How can a small protein grip a surface that mixes greasy side chains, an exposed strand edge and positively charged lysines? This site on a GH18 domain-containing protein from Phytophthora poses that problem for a 63-residue minibinder, which must cover nonpolar patches while finding partners for the polar groups beside them.

Target sequence: MNAYDFGAPGPNAPYPWLKKTLEKMSPMERQRILMGIPFYGYDNSDAITGGTYLQSLKDNDVLKIRWDATAHECQHAYTSAETRSHHVVFFPCLQFIQDRLKLYKERGVGVAIWELGQGLEFFYDLL

Starting binder: SKPLEAKEEGIKIAREEQEPGQNVVPIDDDNIYLVEIIIDDGEIYITLFSLNKFTFIMKVEVN

Predicted starting complex, target first:
């Protein structure tokens, strides 16, 4: 079985969905699974790296990134001065990663990072 | 110093908000710091990094 059969949700996968999905697996299935933690995010439908994320925060004068306590995700929005389009950004913050690492450890599943070199520098201190 | 100013602002934000989240603390046009508030087992922490460098993580006491 591929290590990512169940565990490759993007940064937009809500924490309750992950919990529910793991509860549906038997202990034997869990032992064979690696759950992915993304080190990349999304600006609308566009995947972005940590470097792009930080540069965008600066370029678009973003000041506040809110925590969605239901989904366990950091998110914010901005309007592009160049295109006048509205952007909603989801990017894995440290709380996002910590909550998922705790869940996966509690449920006895392995963890895989998607993709090394894509995230904020601090993410690697958590491993 | 600028990292000290960002640290002090981060502590203030963490005490006011007391919930997870990130805040950009613009120190000048060329430098920003990203402050993240982290809750771990009921304790409040902040971490701070610039675009190019990590600085620190610390616990924030709430009276």
């Amino acid at each position: 079985m591929n290590a990512y059969d169940f565990g490759a949700p993007g940064p937009n996968a809500p924490y309750p969905w992950l919990k529910k999905t793991l509860e549906k697996m038997s202990p034997m299935e869990r032992q064979r699974i690696l759950m992915g933690i993304p080190f990349y995010g999304y600006d609308n439908s566009d995947a972005i790296t940590g470097g792009t994320y930080l540069q965008s925060l600066k370029d678009n004068d973003v000041l506040k990134i809110r925590w969605d306590a239901t989904a366990h995700e950091c998110q914010h929005a901005y309007t592009s001065a160049e295109t006048r389009s509205h952007h909603v950004v989801f990017f894995p913050c440290l709380q996002f990663i910590q909550d998922r690492l705790k869940l996966y450890k509690e449920r006895g599943v392995g963890v895989a990072i998607w993709e090394l070199g894509q995230g904020l520098e601090f993410f690697y201190d958590l491993l | 110093s600028k990292p000290l100013e960002a640290k002090e602002e981060g502590i203030k934000i963490a005490r006011e908000e007391q919930e997870p989240g990130q805040n950009v603390v613009p120190i000048d046009d060329d430098n920003i710091y990203l402050v993240e508030i982290i809750i771990d087992d009921g304790e409040i922490y902040i971490t701070l990094f610039s675009l190019n460098k990590f600085t620190f993580i610390m616990k924030v006491e709430v009276n």

Every structure and outcome here comes from computation, with nothing measured in an assay. Each step mutates the incumbent, the best design so far. Target residues are called such, and all others are the binder's.

Q: Step 1 makes S1N, at a terminus with no steady target contact, and L51K, in a loop resting on target L54. Does this reduce predicted affinity?

A: No, it raises it, and both mutations enter the incumbent. K51 only grazes target L54, which L34 now packs against, while F49 leaves target F122. These shifts do not clearly explain the gain, and neither mutation can be credited alone.

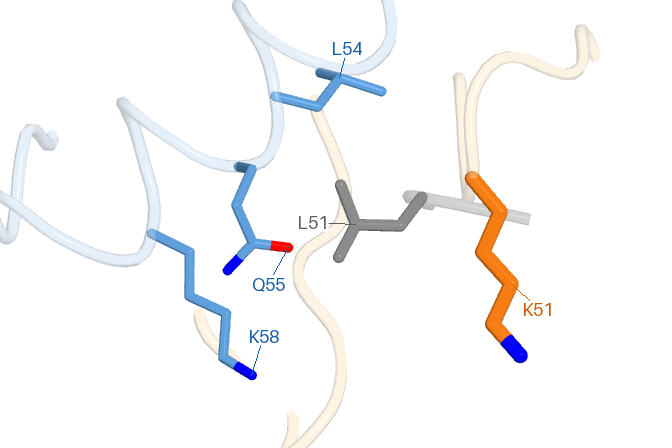
L51K is shown with the old side chain gray, the new one orange, and target L54, Q55 and K58 blue. Throughout, dashed lines are the polar contacts of just the one model drawn; the text goes by what most predictions agree on, which may be fewer bonds.

Q: Step 2 pairs I11K, at a helix position without steady target contact, with K51L, where lysine grazes target L54. What is the binding outcome?

A: Predicted binding is greatly impaired, with no reliable pose. The starting design accommodated L51, so suspicion falls on I11K, whose charge may disturb the binder's fold.

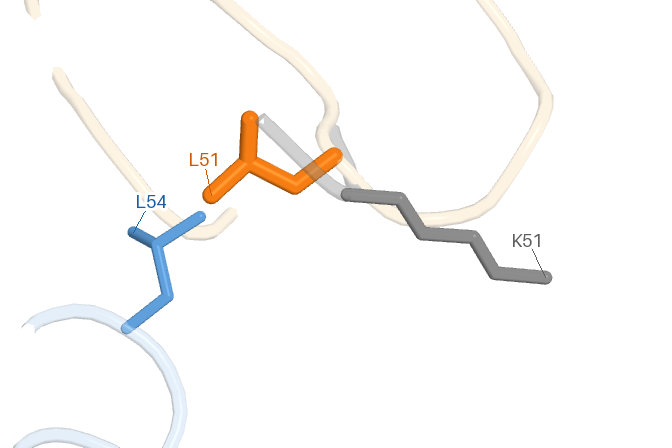
K51L is overlaid on the earlier pose beside target L54.

Q: N31 brushes target K58, and L34 lies against target L54 and L57. What do N31S and L34Y do to affinity in step 3?

A: They lower predicted affinity sharply, leaving the binder's placement uncertain. Tyrosine may be too bulky for this leucine patch.

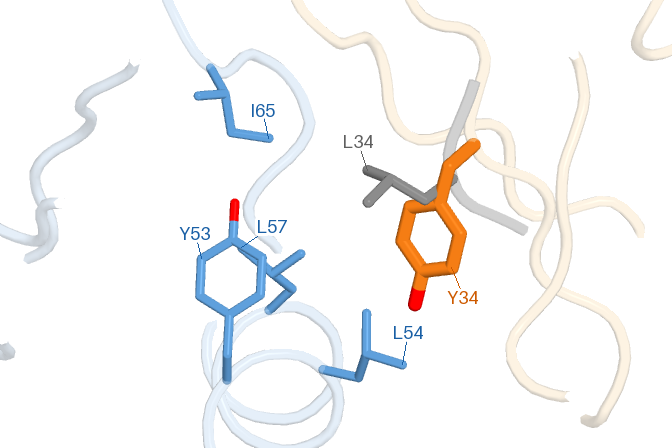
L34Y appears with target Y53, L54, L57 and I65.

Q: Step 4 tries L34E at that same leucine contact, plus F54Y, where phenylalanine meets target F122. Is the effect positive, negative or null?

A: Strongly negative in the prediction, with no dependable pose. Both mutations add polarity to nonpolar contacts, and burying glutamate is probably especially costly.

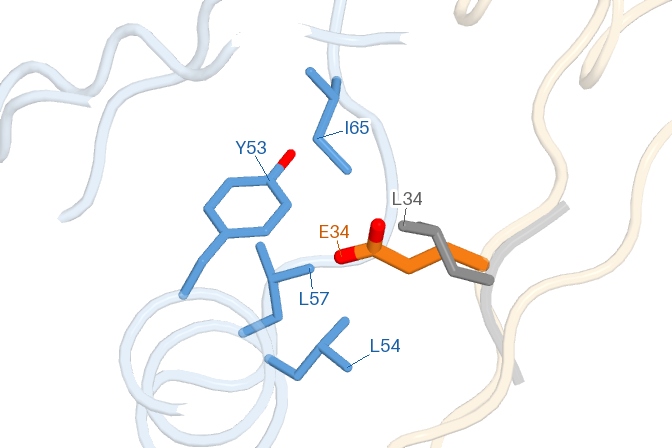
L34E is overlaid on the earlier pose near target Y53, L54, L57 and I65.

Q: Loop residue P20 sits against target W67 and Q95, and F54 against target F122. Are P20M and F54V, in step 5, likely to reinforce the interaction?

A: No, it is predicted to be badly undermined, and no clear pose emerges. Methionine may loosen the loop, while valine may lack the ring's reach.

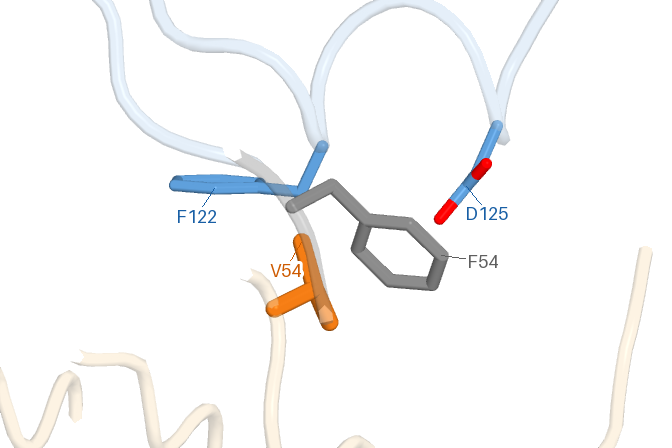
F54V appears with target F122 and D125.

Q: The backbone of D29 hydrogen-bonds to target K58. E36 packs against target C93 and L94 and hydrogen-bonds to the backbone of target L94 and Q95. Do D29E and E36Q reduce affinity in step 6?

A: Yes, predicted affinity falls steeply. E29 keeps its bond, but Q36, while touching target L94 and F122, bonds only to target L94. Elsewhere, F49 gains contacts and N23 and L34 lose some. A carboxylate probably suits the backbone NH groups at this target helix's start better than a neutral amide does.

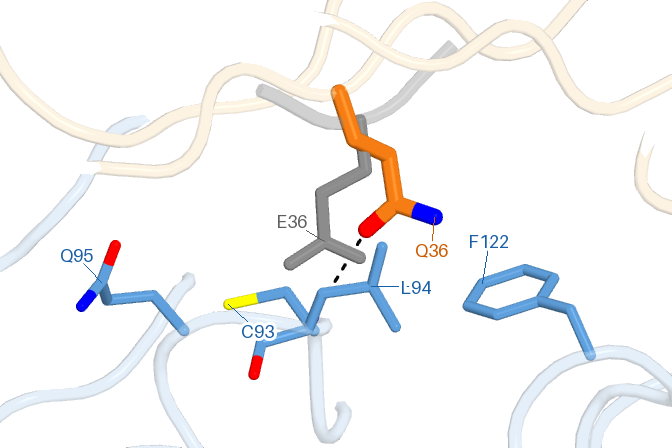
E36Q appears with target C93, L94, Q95 and F122.

Q: Step 7 replaces that backbone-binding glutamate through E36Y and adds I38N, where isoleucine touches target L94. How does binding fare?

A: It is severely impaired in the model. Y36 touches target L94 without the backbone bonds, N38 bonds to target Q98, and Q22 loses its bond to target Y53. Added packing by V24 and I39 apparently cannot compensate.

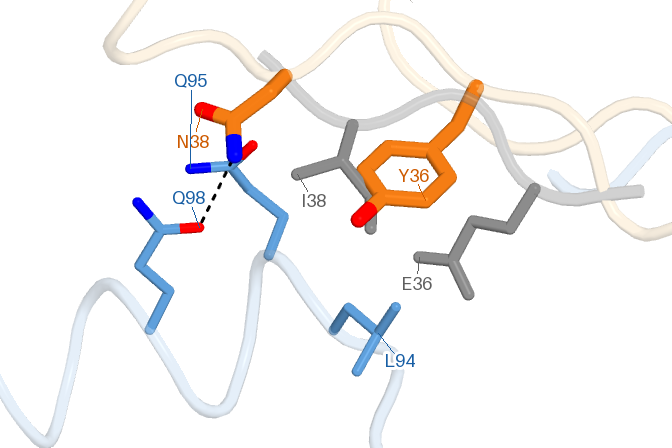
E36Y and I38N appear near target L94, Q95 and Q98, with the old binder overlaid on the new pose.

Q: Step 8 makes E17D, D29T and F54L, at a salt bridge to target K64, a backbone bond to target K58 and a contact with target F122, respectively. What happens to affinity?

A: Predicted affinity drops greatly, with no trustworthy pose. A shorter acid or the missing aromatic ring could be responsible, but the mutations cannot be separated.

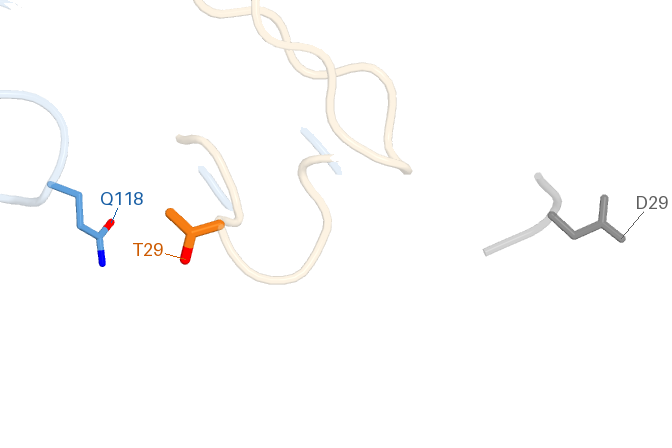
D29T is overlaid on the earlier pose near target Q118.

Q: G21 skims target I65 and W67, and E36 reaches the backbone of target L94 and Q95. Is the effect of step 9, G21R with E36D, positive, negative or null?

A: The computed effect is strongly negative, and the pose is unresolved. Aspartate keeps the charge but may fall short, while arginine may crowd the target strand.

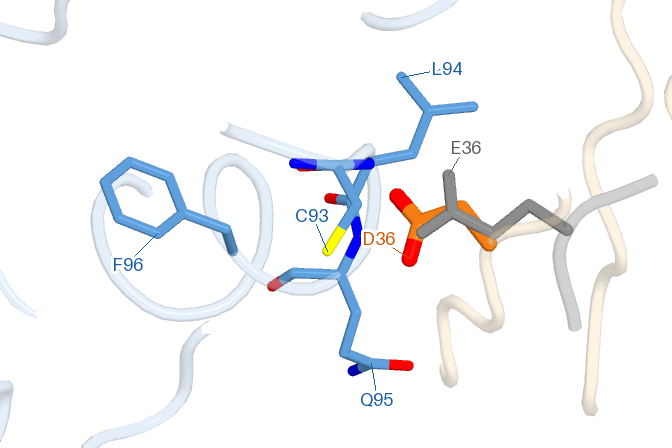
E36D is overlaid on the earlier pose near target C93, L94, Q95 and F96.

Q: E17 and D41 form salt bridges with target K64 and K102, respectively, and N31 brushes target K58. Is step 10, with E17L, N31R and D41I, likely to reinforce the interaction?

A: No, it is expected to be much weaker, with no reliable placement. Removing acids and adding arginine plausibly works against these lysines.

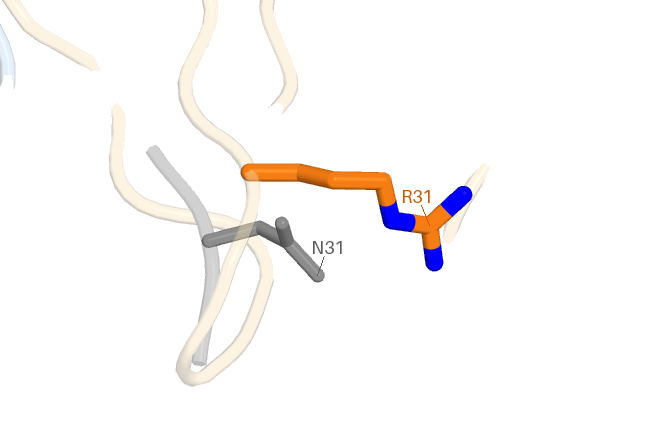
N31R is shown with no target residue close enough to draw.

Q: V24 pairs its backbone with target L63 and nestles among target L57, V62 and L63. D30 grazes target K58, while D40 bonds to target Q98 and bridges to target K102. Do V24W, D30E and D40Y reduce affinity in step 11?

A: Yes, the predicted loss is large, and the pose uncertain. Tryptophan may overfill valine's space, and tyrosine cannot supply the salt bridge.

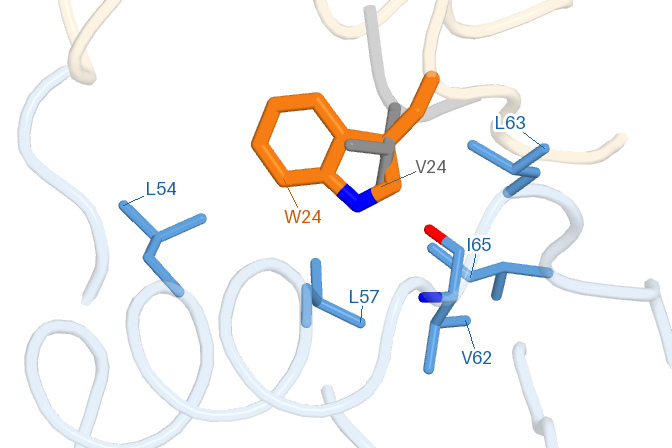
V24W appears with target L54, L57, V62, L63 and I65.

Q: Step 12 makes E17K, Q22E and K53T. E17 bridges to target K64, and K53 skims target Q118. Q22 bonds to target Y53, pairs backbones with target I65 and touches target C93. What is the binding outcome?

A: Predicted binding is impaired. E22 keeps glutamine's contacts, but the salt bridge disappears and T53 has no steady partner. N23, D29 and I32 also lose contacts with target lysines, although F54 gains target L54. Repulsion between K17 and target K64 may contribute.

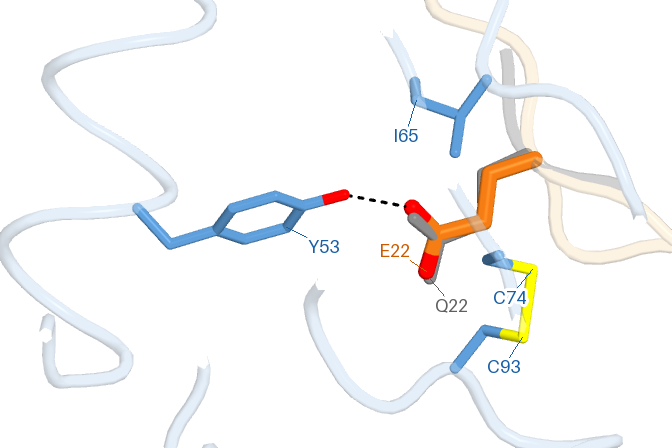
Q22E appears with target Y53, I65, C74 and C93.

Q: D40 engages target Q98 and K102, N52 touches target G50, and K53 skims target Q118. What do D40Q, N52L and K53Q do to affinity in step 13?

A: They lower predicted affinity. Q40 still rests on target Q98 but loses the hydrogen bond and salt bridge, a plausible cause. L52 and Q53 make no steady contact, while F49 regains target F122.

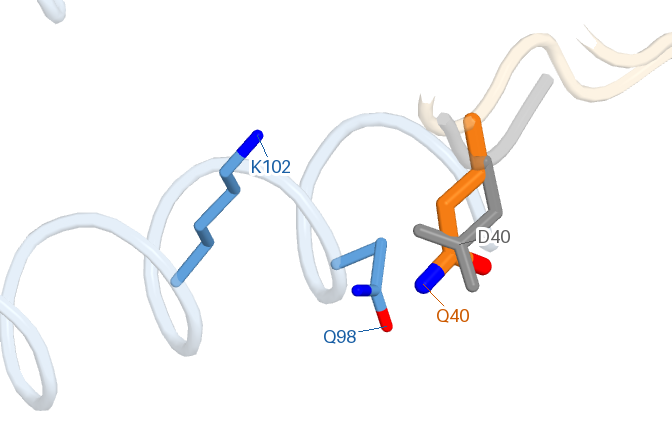
D40Q appears with target Q98 and K102.

Q: Step 14 combines P20L, at the contact with target W67 and Q95, and V24P, at the backbone pairing with target L63. Is the effect positive, negative or null?

A: Strongly negative as modelled, with no convincing pose. Proline lacks a backbone NH, so it probably disrupts strand pairing, and the loop may also miss P20's rigidity.

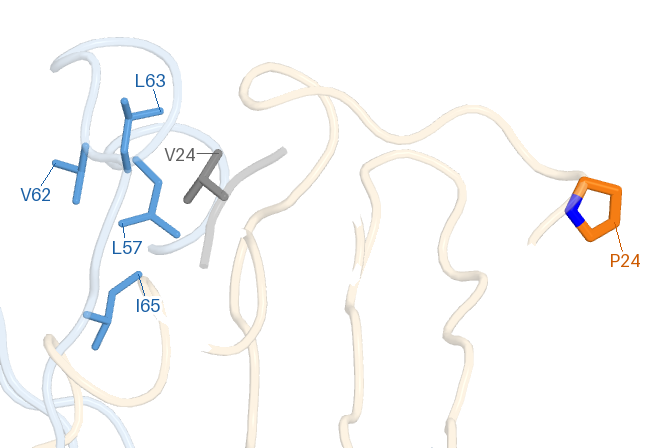
V24P is overlaid on the earlier pose near target L57, V62, L63 and I65.

Q: P20 meets target W67 and Q95, while T47 and F49 cover target L94. Are P20F, T47G and F49I likely to reinforce the interaction in step 15?

A: No, they are predicted to undermine it severely, leaving the pose undetermined. Glycine may destabilize its strand, and phenylalanine may fit poorly in proline's place.

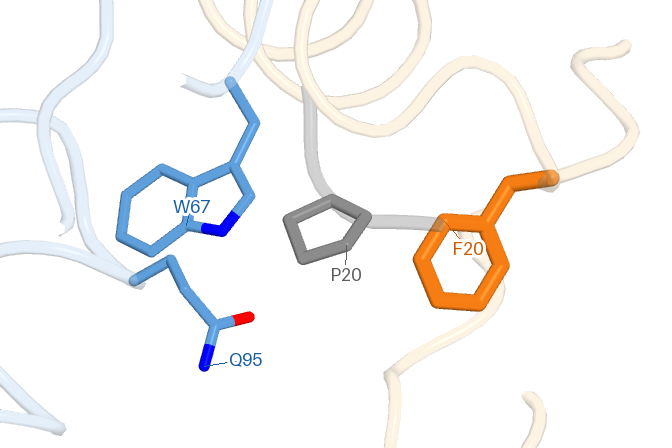
P20F is overlaid on the earlier pose beside target W67 and Q95.

Q: Step 16 makes P20M, beside target W67 and Q95, and E36L, at the bonds to the backbone of target L94 and Q95. Does this reduce affinity?

A: Yes, predicted affinity is far lower, with no secure placement. Leucine's side chain cannot accept those hydrogen bonds, though P20M may share the blame.

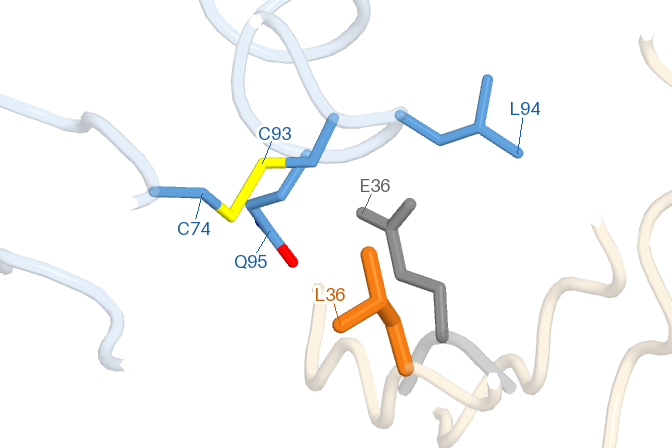
E36L appears with target C74, C93, L94 and Q95.

Q: Step 17 puts E36A at that same backbone contact and D41S at a salt bridge to target K102. How does binding fare?

A: Modelled binding is greatly impaired, and the pose is unclear. Losing both carboxylates probably removes polar anchors at the target helix.

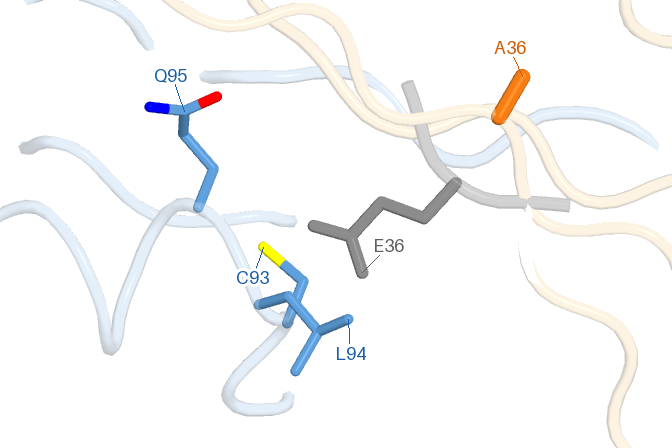
E36A is overlaid on the earlier pose near target C93, L94 and Q95.

Q: N23 hydrogen-bonds to target K64, K51 grazes target L54, and E61 has no steady target contact. What do N23Y, K51L and E61P do to affinity in step 18?

A: They raise predicted affinity, and all enter the incumbent. Y23 lies against target K64, L51 packs against target L54 and K58 and bonds to the latter through its backbone, and P61 has no steady partner. I39, F49 and F54 gain contacts, while E17's salt bridge, D29's bond and L34's contact with target L54 disappear. Better nonpolar packing may outweigh those losses, but no mutation is isolated.

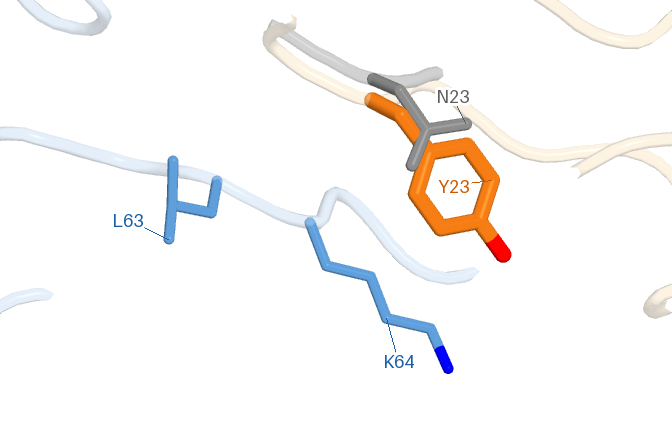
N23Y appears with target L63 and K64.

This design is the best overall. It carries S1N, N23Y and E61P, with position 51 back to leucine, and has a confidently modelled interface and far better predicted binding than the start.

Final binder: NKPLEAKEEGIKIAREEQEPGQYVVPIDDDNIYLVEIIIDDGEIYITLFSLNKFTFIMKVPVN

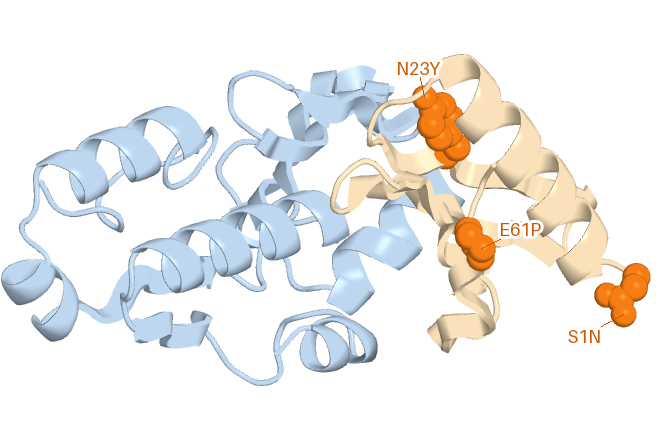
The final complex shows the target in pale blue and the binder in pale orange, with side chains changed from the start as orange spheres.

The predictions favor a binder whose Q22 and compact V24 pair with the target strand at I65 and L63, with P20 against target W67 and Y23 along target K64. They favor glutamate at 36 for the backbone of target L94 and Q95, and acids at 40 and 41 for target K102. Nonpolar L34, I38, F49, L51, F54 and F56 cover the surface around target L54, L57, L94 and F122.

Every variant replacing P20, L34, E36 or F54 is predicted to be far worse, though always in company with other mutations. With that caveat, the predictions argue against bulk or proline at 24, bulk or charge at 34, shortening or neutralizing E36, and removing the acids that face target K102.